Engineer: An aspartate just past a cysteine-proline-valine stretch marks the site on our target, a ferredoxin from a Planctomycetota bacterium. The binder is an antibody Fv.

The target sequence is MNAHAGADAVAGWRVIASLAENPPMTISTAWIDEGCIGCGACATVCPQVFVLPMSDAEIAGSARADGLTGTNREQRSALHAHIVAECGDEIEEAAAGCPVDVIRLVA

The starting Fv is VH: QVQLVQSGAELKKPGSSVKVSCKASGYTSPYSTINWVKQAPGQGLEWIGRILLGFGFTHYNQDFKDKATLTVDKSTNTAYMELSSLRSEDTAVYYCARNRGNFLGDWGQGTLVTVSS VL: DIQMTQSPSTLSASVGDRVTITCKASENIEEFLSWYQQKPGKAPKLLIYGASNLETGVPSRFSGSGSGTDFTLTISSLQPDDFATYYCGQNYNGLFTFGQGTKVEVK

The two are predicted to dock like this:
């Protein structure tokens, strides 16, 4: 419904990212490898794509073309085109900010 | 443009320690990961580890876990790398680099650390 | 660790030449390979991410190809600004490793 909560949490970095002129990477697919520590940073940055329904991060079924839940590691389902268009910067930042680097992105 | 600005060159004696800083210019996100990379004279690149700025979570190359300690100062958006028990083979240029997705997108200018008796 | 082997270690070339540098991974790294350019006294600069995606601001004469274990960086028509050392790097498993470098020098 409303993405303002996520934007509020990271308002400072969004201003800096805009000034840096770093356009989003080309992204078709995202998944999560083993080793998530449950820190929640990815879901704070990009709640439309990353969720922690139990304790570890997963890719939201609503973001995946196949509609399934879980890490997307085995399925490698594409993200919906409108998700990438709306949230590409946030998806990239979620992967970049994963301290264990288990959020993987492919163009 | 995001810039990473590192502290100046250091000349150190064996057995001492050194702390190198890396400040993200015009950047305040607590969700940025800063990596550290070693380049010994005339050599290639060797990844040391990374730290998540806002939270201080770290991940180390096993080869450096007893040599390097990564910390952050959240108030100044500055990452630090401390190298302990310095030896001549620690002489190198040390870079900080920010993740861009799964890759190293923005790099600092490098800090030369020279260990000499 | 995943070892990255570049070849050649050094190549001499003239402006206008087509330059090809190869990088081989010791195991399958999918597309999680990047290429960096480094000039003397300067930091590395990201050229290509995800094996084949050109970073913003990088001239189109640079291209990357490959997946799995065998990767190639190509400069279609070498320019004076392209004399540098080039490194491949992988991040398939969150533990970056790099090739030993390829120095492209004036013939």
């Amino acid at each position: 419904m409303n993405a303002h909560a996520g934007a509020d949490a990271v308002a400072g970095w969004r201003v800096i990212a805009s000034l840096a002129e770093n356009p989003p990477m080309t992204i078709s697919t995202a998944w999560i490898d083993e080793g998530c520590i449950g820190c929640g940073a990815c879901a704070t940055v990009c709640p439309q794509v990353f969720v922690l329904p139990m304790s570890d991060a997963e890719i939201a079924g609503s973001a995946r073309a196949d509609g399934l839940t879980g890490t997307n590691r085995e399925q490698r389902s594409a993200l919906h085109a409108h998700i990438v268009a709306e949230c590409g910067d946030e998806i990239e930042e979620a992967a970049a900010g994963c301290p264990v680097d288990v959020i993987r992105l492919v163009a | 443009q995001v810039q990473l600005v590192q502290s100046g060159a250091e000349l150190k004696k064996p057995g001492s320690s050194v702390k190198v800083s890396c400040k993200a210019s015009g950047y305040t996100s607590p969700y940025s990961t800063i990596n550290w990379v070693k380049q010994a004279p005339g050599q290639g690149l060797e990844w040391i580890g990374r730290i998540l700025l806002g939270f201080g979570f770290t991940h180390y190359n096993q080869d450096f876990k007893d040599k390097a300690t990564l910390t952050v100062d959240k108030s100044t958006n500055t990452a630090y790398m401390e190298l302990s028990s310095l030896r001549s083979e620690d002489t190198a240029v040390y870079y900080c680099a920010r993740n861009r997705g799964n890759f190293l997108g923005d790099w600092g200018q490098g800090t030369l650390v020279t260990v000499s008796s | 660790d995943i070892q990255m082997t570049q070849s050649p270690s050094t190549l001499s070339a003239s402006v206008g030449d087509r330059v090809t540098i190869t990088c081989k991974a010791s195991e399958n790294i999918e597309e999680f390979l990047s290429w960096y350019q480094q000039k003397p006294g300067k930091a590395p600069k990201l050229l290509i991410y995800g094996a084949s995606n050109l970073e913003t601001g990088v001239p189109s004469r640079f291209s990357g190809s490959g997946s799995g274990t065998d990767f190639t960086l190509t400069i279609s028509s070498l320019q004076p600004d392209d004399f540098a050392t080039y490194y491949c790097g992988q991040n398939y498993n969150g533990l970056f490793t790099f090739g030993q470098g390829t120095k492209v020098e004036v013939k």

Analyst: Every structure here, and every gain or loss of binding, is computed rather than measured. H: and L: mark the binder's heavy and light chains, target residues have no prefix, and numbering is sequential along each chain. That aspartate is Asp101, initially met by H:Arg50, H:Asn102 and L:Asn91.

Engineer: True or false: H:Gly26Val + H:Gly101Tyr would boost affinity.

Analyst: False; predicted affinity goes down. Neither residue at H:26 makes steady contact. In CDR-H3, H:Gly101 only grazes the target, whereas tyrosine packs against and hydrogen-bonds to Met25 and Glu92. However, H:Arg100 loses its salt bridge to Glu92, which may outweigh those gains.

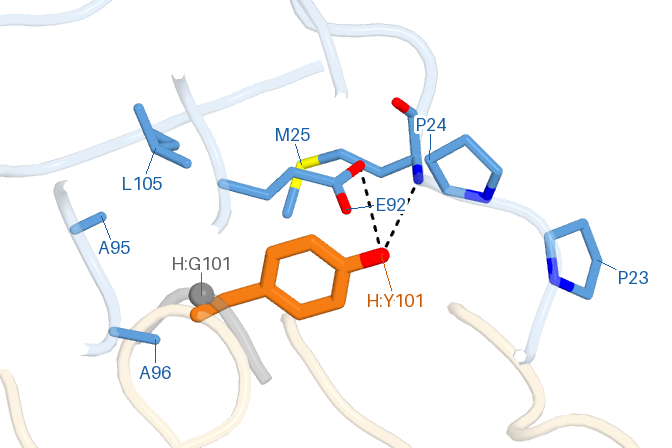
H:Gly101Tyr near Met25 and Glu92, with the old side chain gray, the new one orange and target residues blue. Each close-up shows one of several predicted models, with close polar atoms joined by dashes; the description keeps to bonds found in a majority of the models.

Engineer: Would the Fv bind better or worse after L:Glu31Val?

Analyst: Better, by prediction, so this becomes the parent sequence, the base for subsequent mutations. Both side chains at this CDR-L1 position merely brush Val106, so direct contacts don't explain the gain. Elsewhere, H:Pro30 picks up Val10 and H:Gln1 loses a backbone hydrogen bond to Ala20.

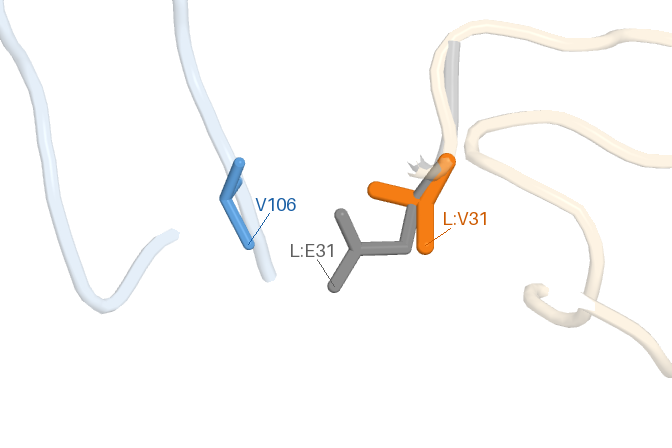
L:Glu31Val beside Val106.

Engineer: Does binding survive H:Ser29Asp + H:Pro30Phe intact?

Analyst: No, it weakens in the model. Both new CDR-H1 residues lie against Trp13, but the hydrogen bond from H:Ser29 to Glu93 disappears, as does the proline's contact with Ala9. A new salt bridge from H:Arg98 to Glu93 apparently fails to compensate.

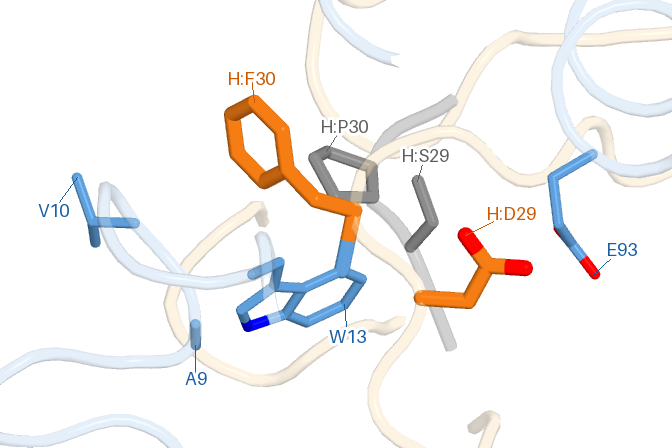
H:Ser29Asp + H:Pro30Phe with Ala9, Val10, Trp13 and Glu93.

Engineer: True or false: H:Tyr31His + H:Asn102Ser would raise affinity.

Analyst: False; computed affinity falls sharply, and no reliable pose emerges. In the parent sequence, H:Tyr31 covers the helical residues Ala41, Thr44 and Val45, while H:Asn102 hydrogen-bonds to Asp101 and the backbone of Ile103 and Leu105. Smaller side chains may fall short of these partners, though either mutation could be responsible.

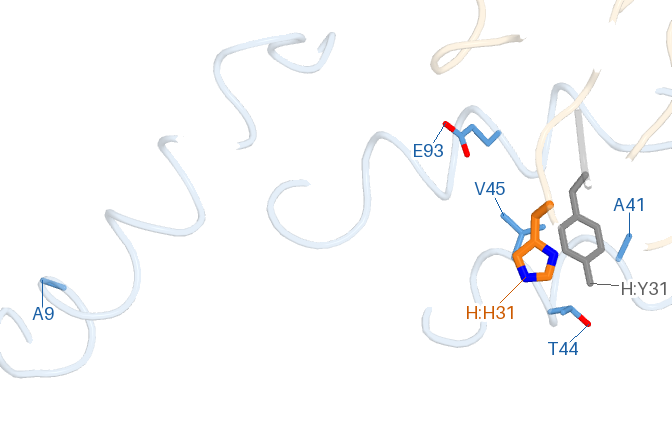
H:Tyr31His near Ala41, Thr44 and Val45.

Engineer: Is binding better or worse with H:Arg100Trp + H:Gly101Ser?

Analyst: Better, the model says, and both join the parent sequence. Tryptophan gives up arginine's salt bridge to Glu92 and hydrogen bond to the Pro23 backbone, resting against Met25 and Glu92. H:Ser101 adds a backbone hydrogen bond to Glu92. A broad ring with a small neighbor plausibly suits this patch, but neither mutation is tested alone.

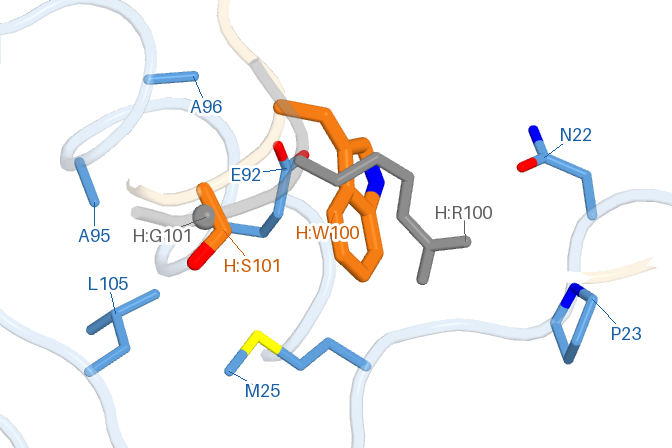
H:Arg100Trp + H:Gly101Ser with Pro23, Met25 and Glu92.

Engineer: Does binding hold up after H:Leu52Ile?

Analyst: No, it is predicted to weaken greatly, leaving the pose uncertain. H:Leu52 in CDR-H2 fits against Gly97 and Pro99. Isoleucine is just as large but branches nearer the backbone, so shape probably matters here.

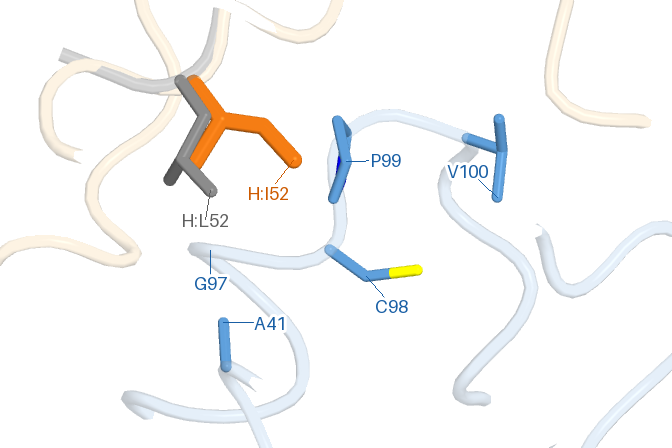
H:Leu52Ile overlaid on the parent pose near Gly97 and Pro99.

Engineer: True or false: H:Asn99Gln would strengthen binding.

Analyst: False; expected affinity drops steeply. H:Asn99 in CDR-H3 simply rests on Ala96, and the longer glutamine adds hydrogen bonds to Asp101 and the Ala96 backbone. But the pose shifts: H:Tyr31 loses Ala41, H:Arg50 and H:Leu52 lose their packing against Pro99, and L:Glu30 approaches the likewise negative Asp33. The new bonds seem to cost the wider fit.

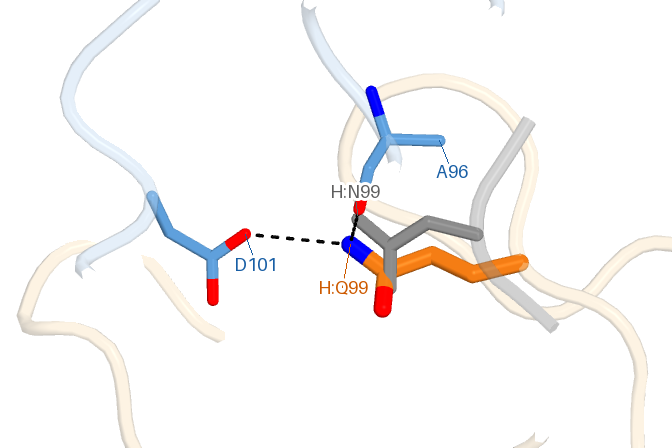
H:Asn99Gln beside Ala96 and Asp101.

Engineer: Would H:Ser29Thr + H:Asn99Arg bind better or worse?

Analyst: Worse, by prediction. Threonine keeps serine's hydrogen bond to Glu93. Arginine retains the Ala96 contact, adding a salt bridge to Asp101 and hydrogen bonds to the backbone of Ala95, Ala96 and Cys98. These favorable-looking contacts don't account for the loss.

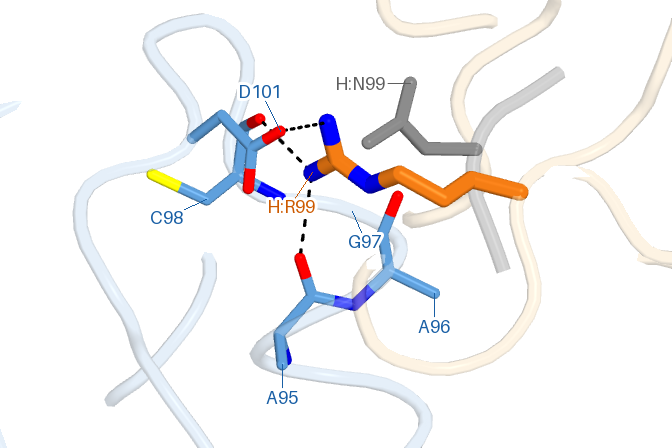
H:Asn99Arg with Ala95, Ala96, Cys98 and Asp101.

Engineer: Does binding survive L:Asn91Glu intact?

Analyst: No, modelled binding weakens. This CDR-L3 position keeps its backbone hydrogen bond to Arg104 and gains a salt bridge there. However, its hydrogen bond to Asp101 gives way to two negative charges sitting close together, the likely cost.

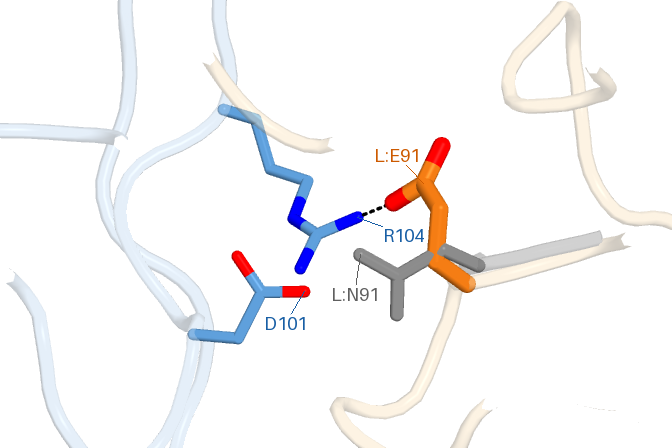
L:Asn91Glu near Asp101 and Arg104.

Engineer: True or false: H:Leu52Ile + H:Asn99Arg would lift affinity.

Analyst: False; predicted affinity is far lower, with no dependable pose to inspect. H:Leu52Ile alone already brings a large loss, so disturbed packing at Gly97 and Pro99 is a plausible cause.

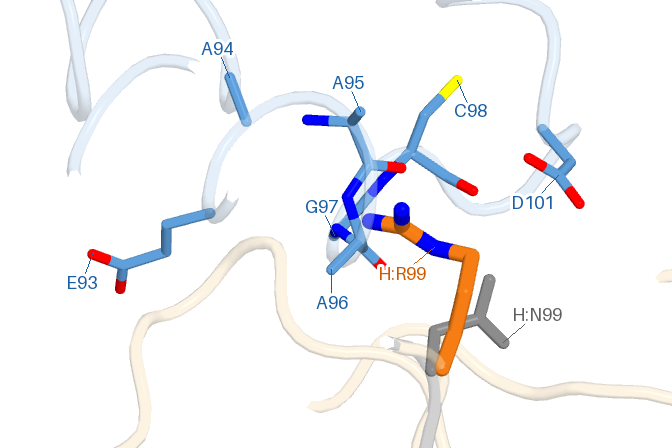
H:Asn99Arg overlaid on the parent pose near Ala96 and Asp101.

Engineer: Better or worse after H:Trp100Arg + L:Asn91Gly?

Analyst: Much worse in the prediction, and the Fv cannot be placed with confidence. The design removes the ring covering Met25 and Glu92, plus an amide that bonds to Asp101. Earlier designs dock with H:Arg100, which casts suspicion on the glycine without isolating it.

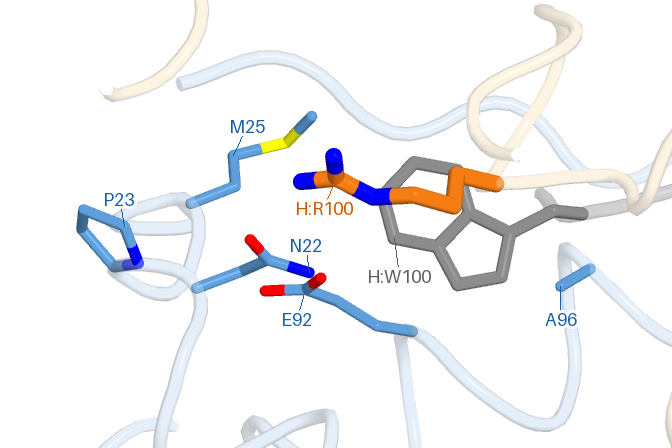
H:Trp100Arg with Pro23, Met25 and Glu92.

Engineer: Does binding withstand H:Thr33Met?

Analyst: No, computed binding weakens severely, without a trustworthy pose. H:Thr33 in CDR-H1 hydrogen-bonds to the backbone of Ala96 and Gly97. Methionine lacks the hydroxyl and is probably too long for the space.

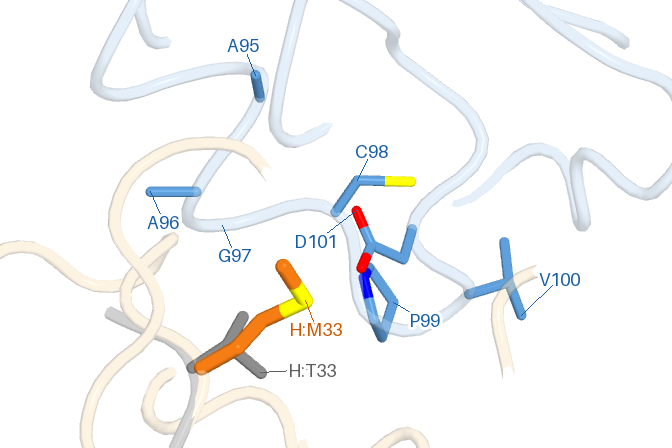
H:Thr33Met overlaid on the parent pose near Ala96 and Gly97.

Engineer: True or false: H:Asn99Arg + L:Tyr92Gly would boost affinity.

Analyst: True, predicted affinity goes up, and both enter the parent sequence. Arginine keeps the Ala96 contact, hydrogen-bonds to the Ala95 backbone and forms a salt bridge with Asp101. L:Tyr92 has a backbone hydrogen bond to Arg104, while glycine only skims Asp33 and Arg104. Since the same arginine appears in losing designs, removing the tyrosine may help accommodate it, or may help independently.

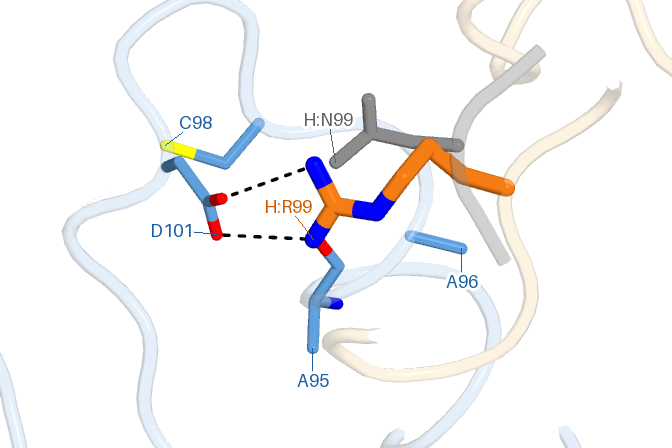
H:Asn99Arg beside Ala95, Ala96 and Asp101.

Engineer: Would the Fv bind better or worse after H:Asp106Asn + L:Thr56Leu?

Analyst: Neither; binding is expected to be similar, so the parent sequence stays. Leucine in CDR-L2 touches Pro23 as threonine does. H:Asn106 hydrogen-bonds to Glu21 where aspartate has no steady partner, but H:Asn102 loses its bond to Asp101, perhaps an even trade.

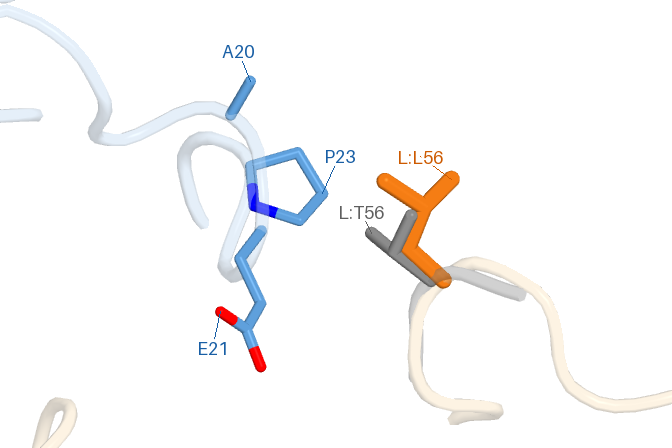
L:Thr56Leu near Ala20, Glu21 and Pro23.

Engineer: Does binding survive H:Asn102Trp + L:Gly94Ser intact?

Analyst: No, the predicted loss is large. Tryptophan makes only glancing contact, forfeiting asparagine's hydrogen bonds to Asp101, Ile103 and Leu105. Nearby, H:Trp100 loses Met25 and Glu92, and H:Ser101 loses Glu92, suggesting that the bulk displaces CDR-H3. L:Ser94 bonds to Val100, Asp101 and Arg104 where glycine scarcely makes contact, yet does not rescue the design.

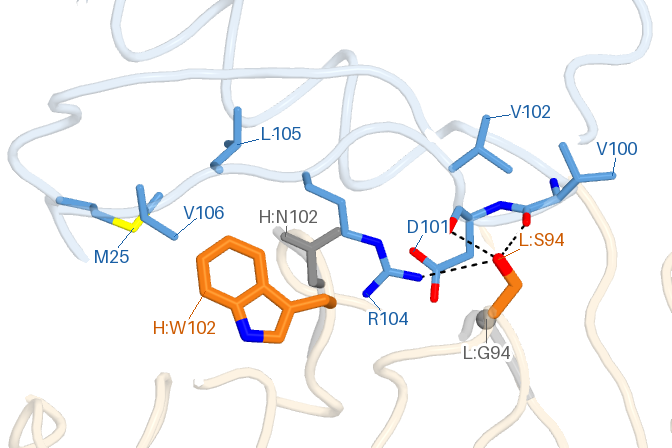
H:Asn102Trp + L:Gly94Ser with Val100, Asp101, Arg104 and Leu105.

Engineer: True or false: H:Tyr27Trp + L:Phe32Asp would improve affinity.

Analyst: False; modelled affinity plunges, and the pose is unresolved. H:Tyr27 has no lasting contact, whereas L:Phe32 lies against Trp31 and Arg104. Replacing that ring with a small charged group is the likelier cause, though the mutations aren't separated.

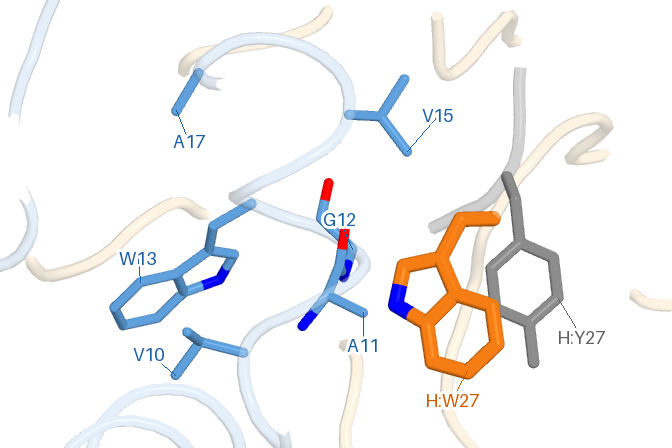
H:Tyr27Trp near Val10, Trp13 and Val15.

Engineer: Which design comes out best overall?

Analyst: The one carrying L:Glu31Val + H:Arg100Trp + H:Gly101Ser + H:Asn99Arg + L:Tyr92Gly. It is predicted to bind far better than the starting Fv, with a confidently modelled interface.

Its sequence is VH: QVQLVQSGAELKKPGSSVKVSCKASGYTSPYSTINWVKQAPGQGLEWIGRILLGFGFTHYNQDFKDKATLTVDKSTNTAYMELSSLRSEDTAVYYCARRWSNFLGDWGQGTLVTVSS VL: DIQMTQSPSTLSASVGDRVTITCKASENIEVFLSWYQQKPGKAPKLLIYGASNLETGVPSRFSGSGSGTDFTLTISSLQPDDFATYYCGQNGNGLFTFGQGTKVEVK

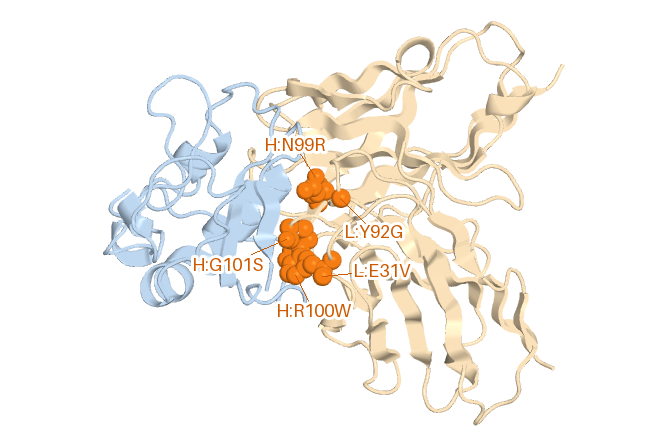
The final complex, with the target pale blue, the binder pale orange and side chains that differ from the start as orange spheres.

Engineer: So what does this target want from a binder?

Analyst: The predictions favor surrounding Asp101 with positive charges and neutral amides: H:Arg50, H:Arg99, H:Asn102 and L:Asn91. Compact polar residues supply further hydrogen bonds, H:Thr33 and H:Asn102 to the target's backbone, H:Ser29 to Glu93 and H:Ser101 to Glu92.

Around these, they favor aromatic packing: H:Tyr31 on Ala41, Thr44 and Val45, H:Phe57 on Ile37, Cys39 and Pro99, H:Trp100 on Met25 and Glu92, and L:Phe32 on Trp31 and Arg104. Leucine is preferred at H:52, and valine over glutamate at L:31. H:Arg99 appears in an improved design only alongside L:Gly92, so they are best kept together.

The predictions argue against negative charge beside Asp101, bulk at H:33 or H:102, isoleucine at H:52 and glutamine at H:99. Extra hydrogen bonds tend not to pay when established contacts are lost with them.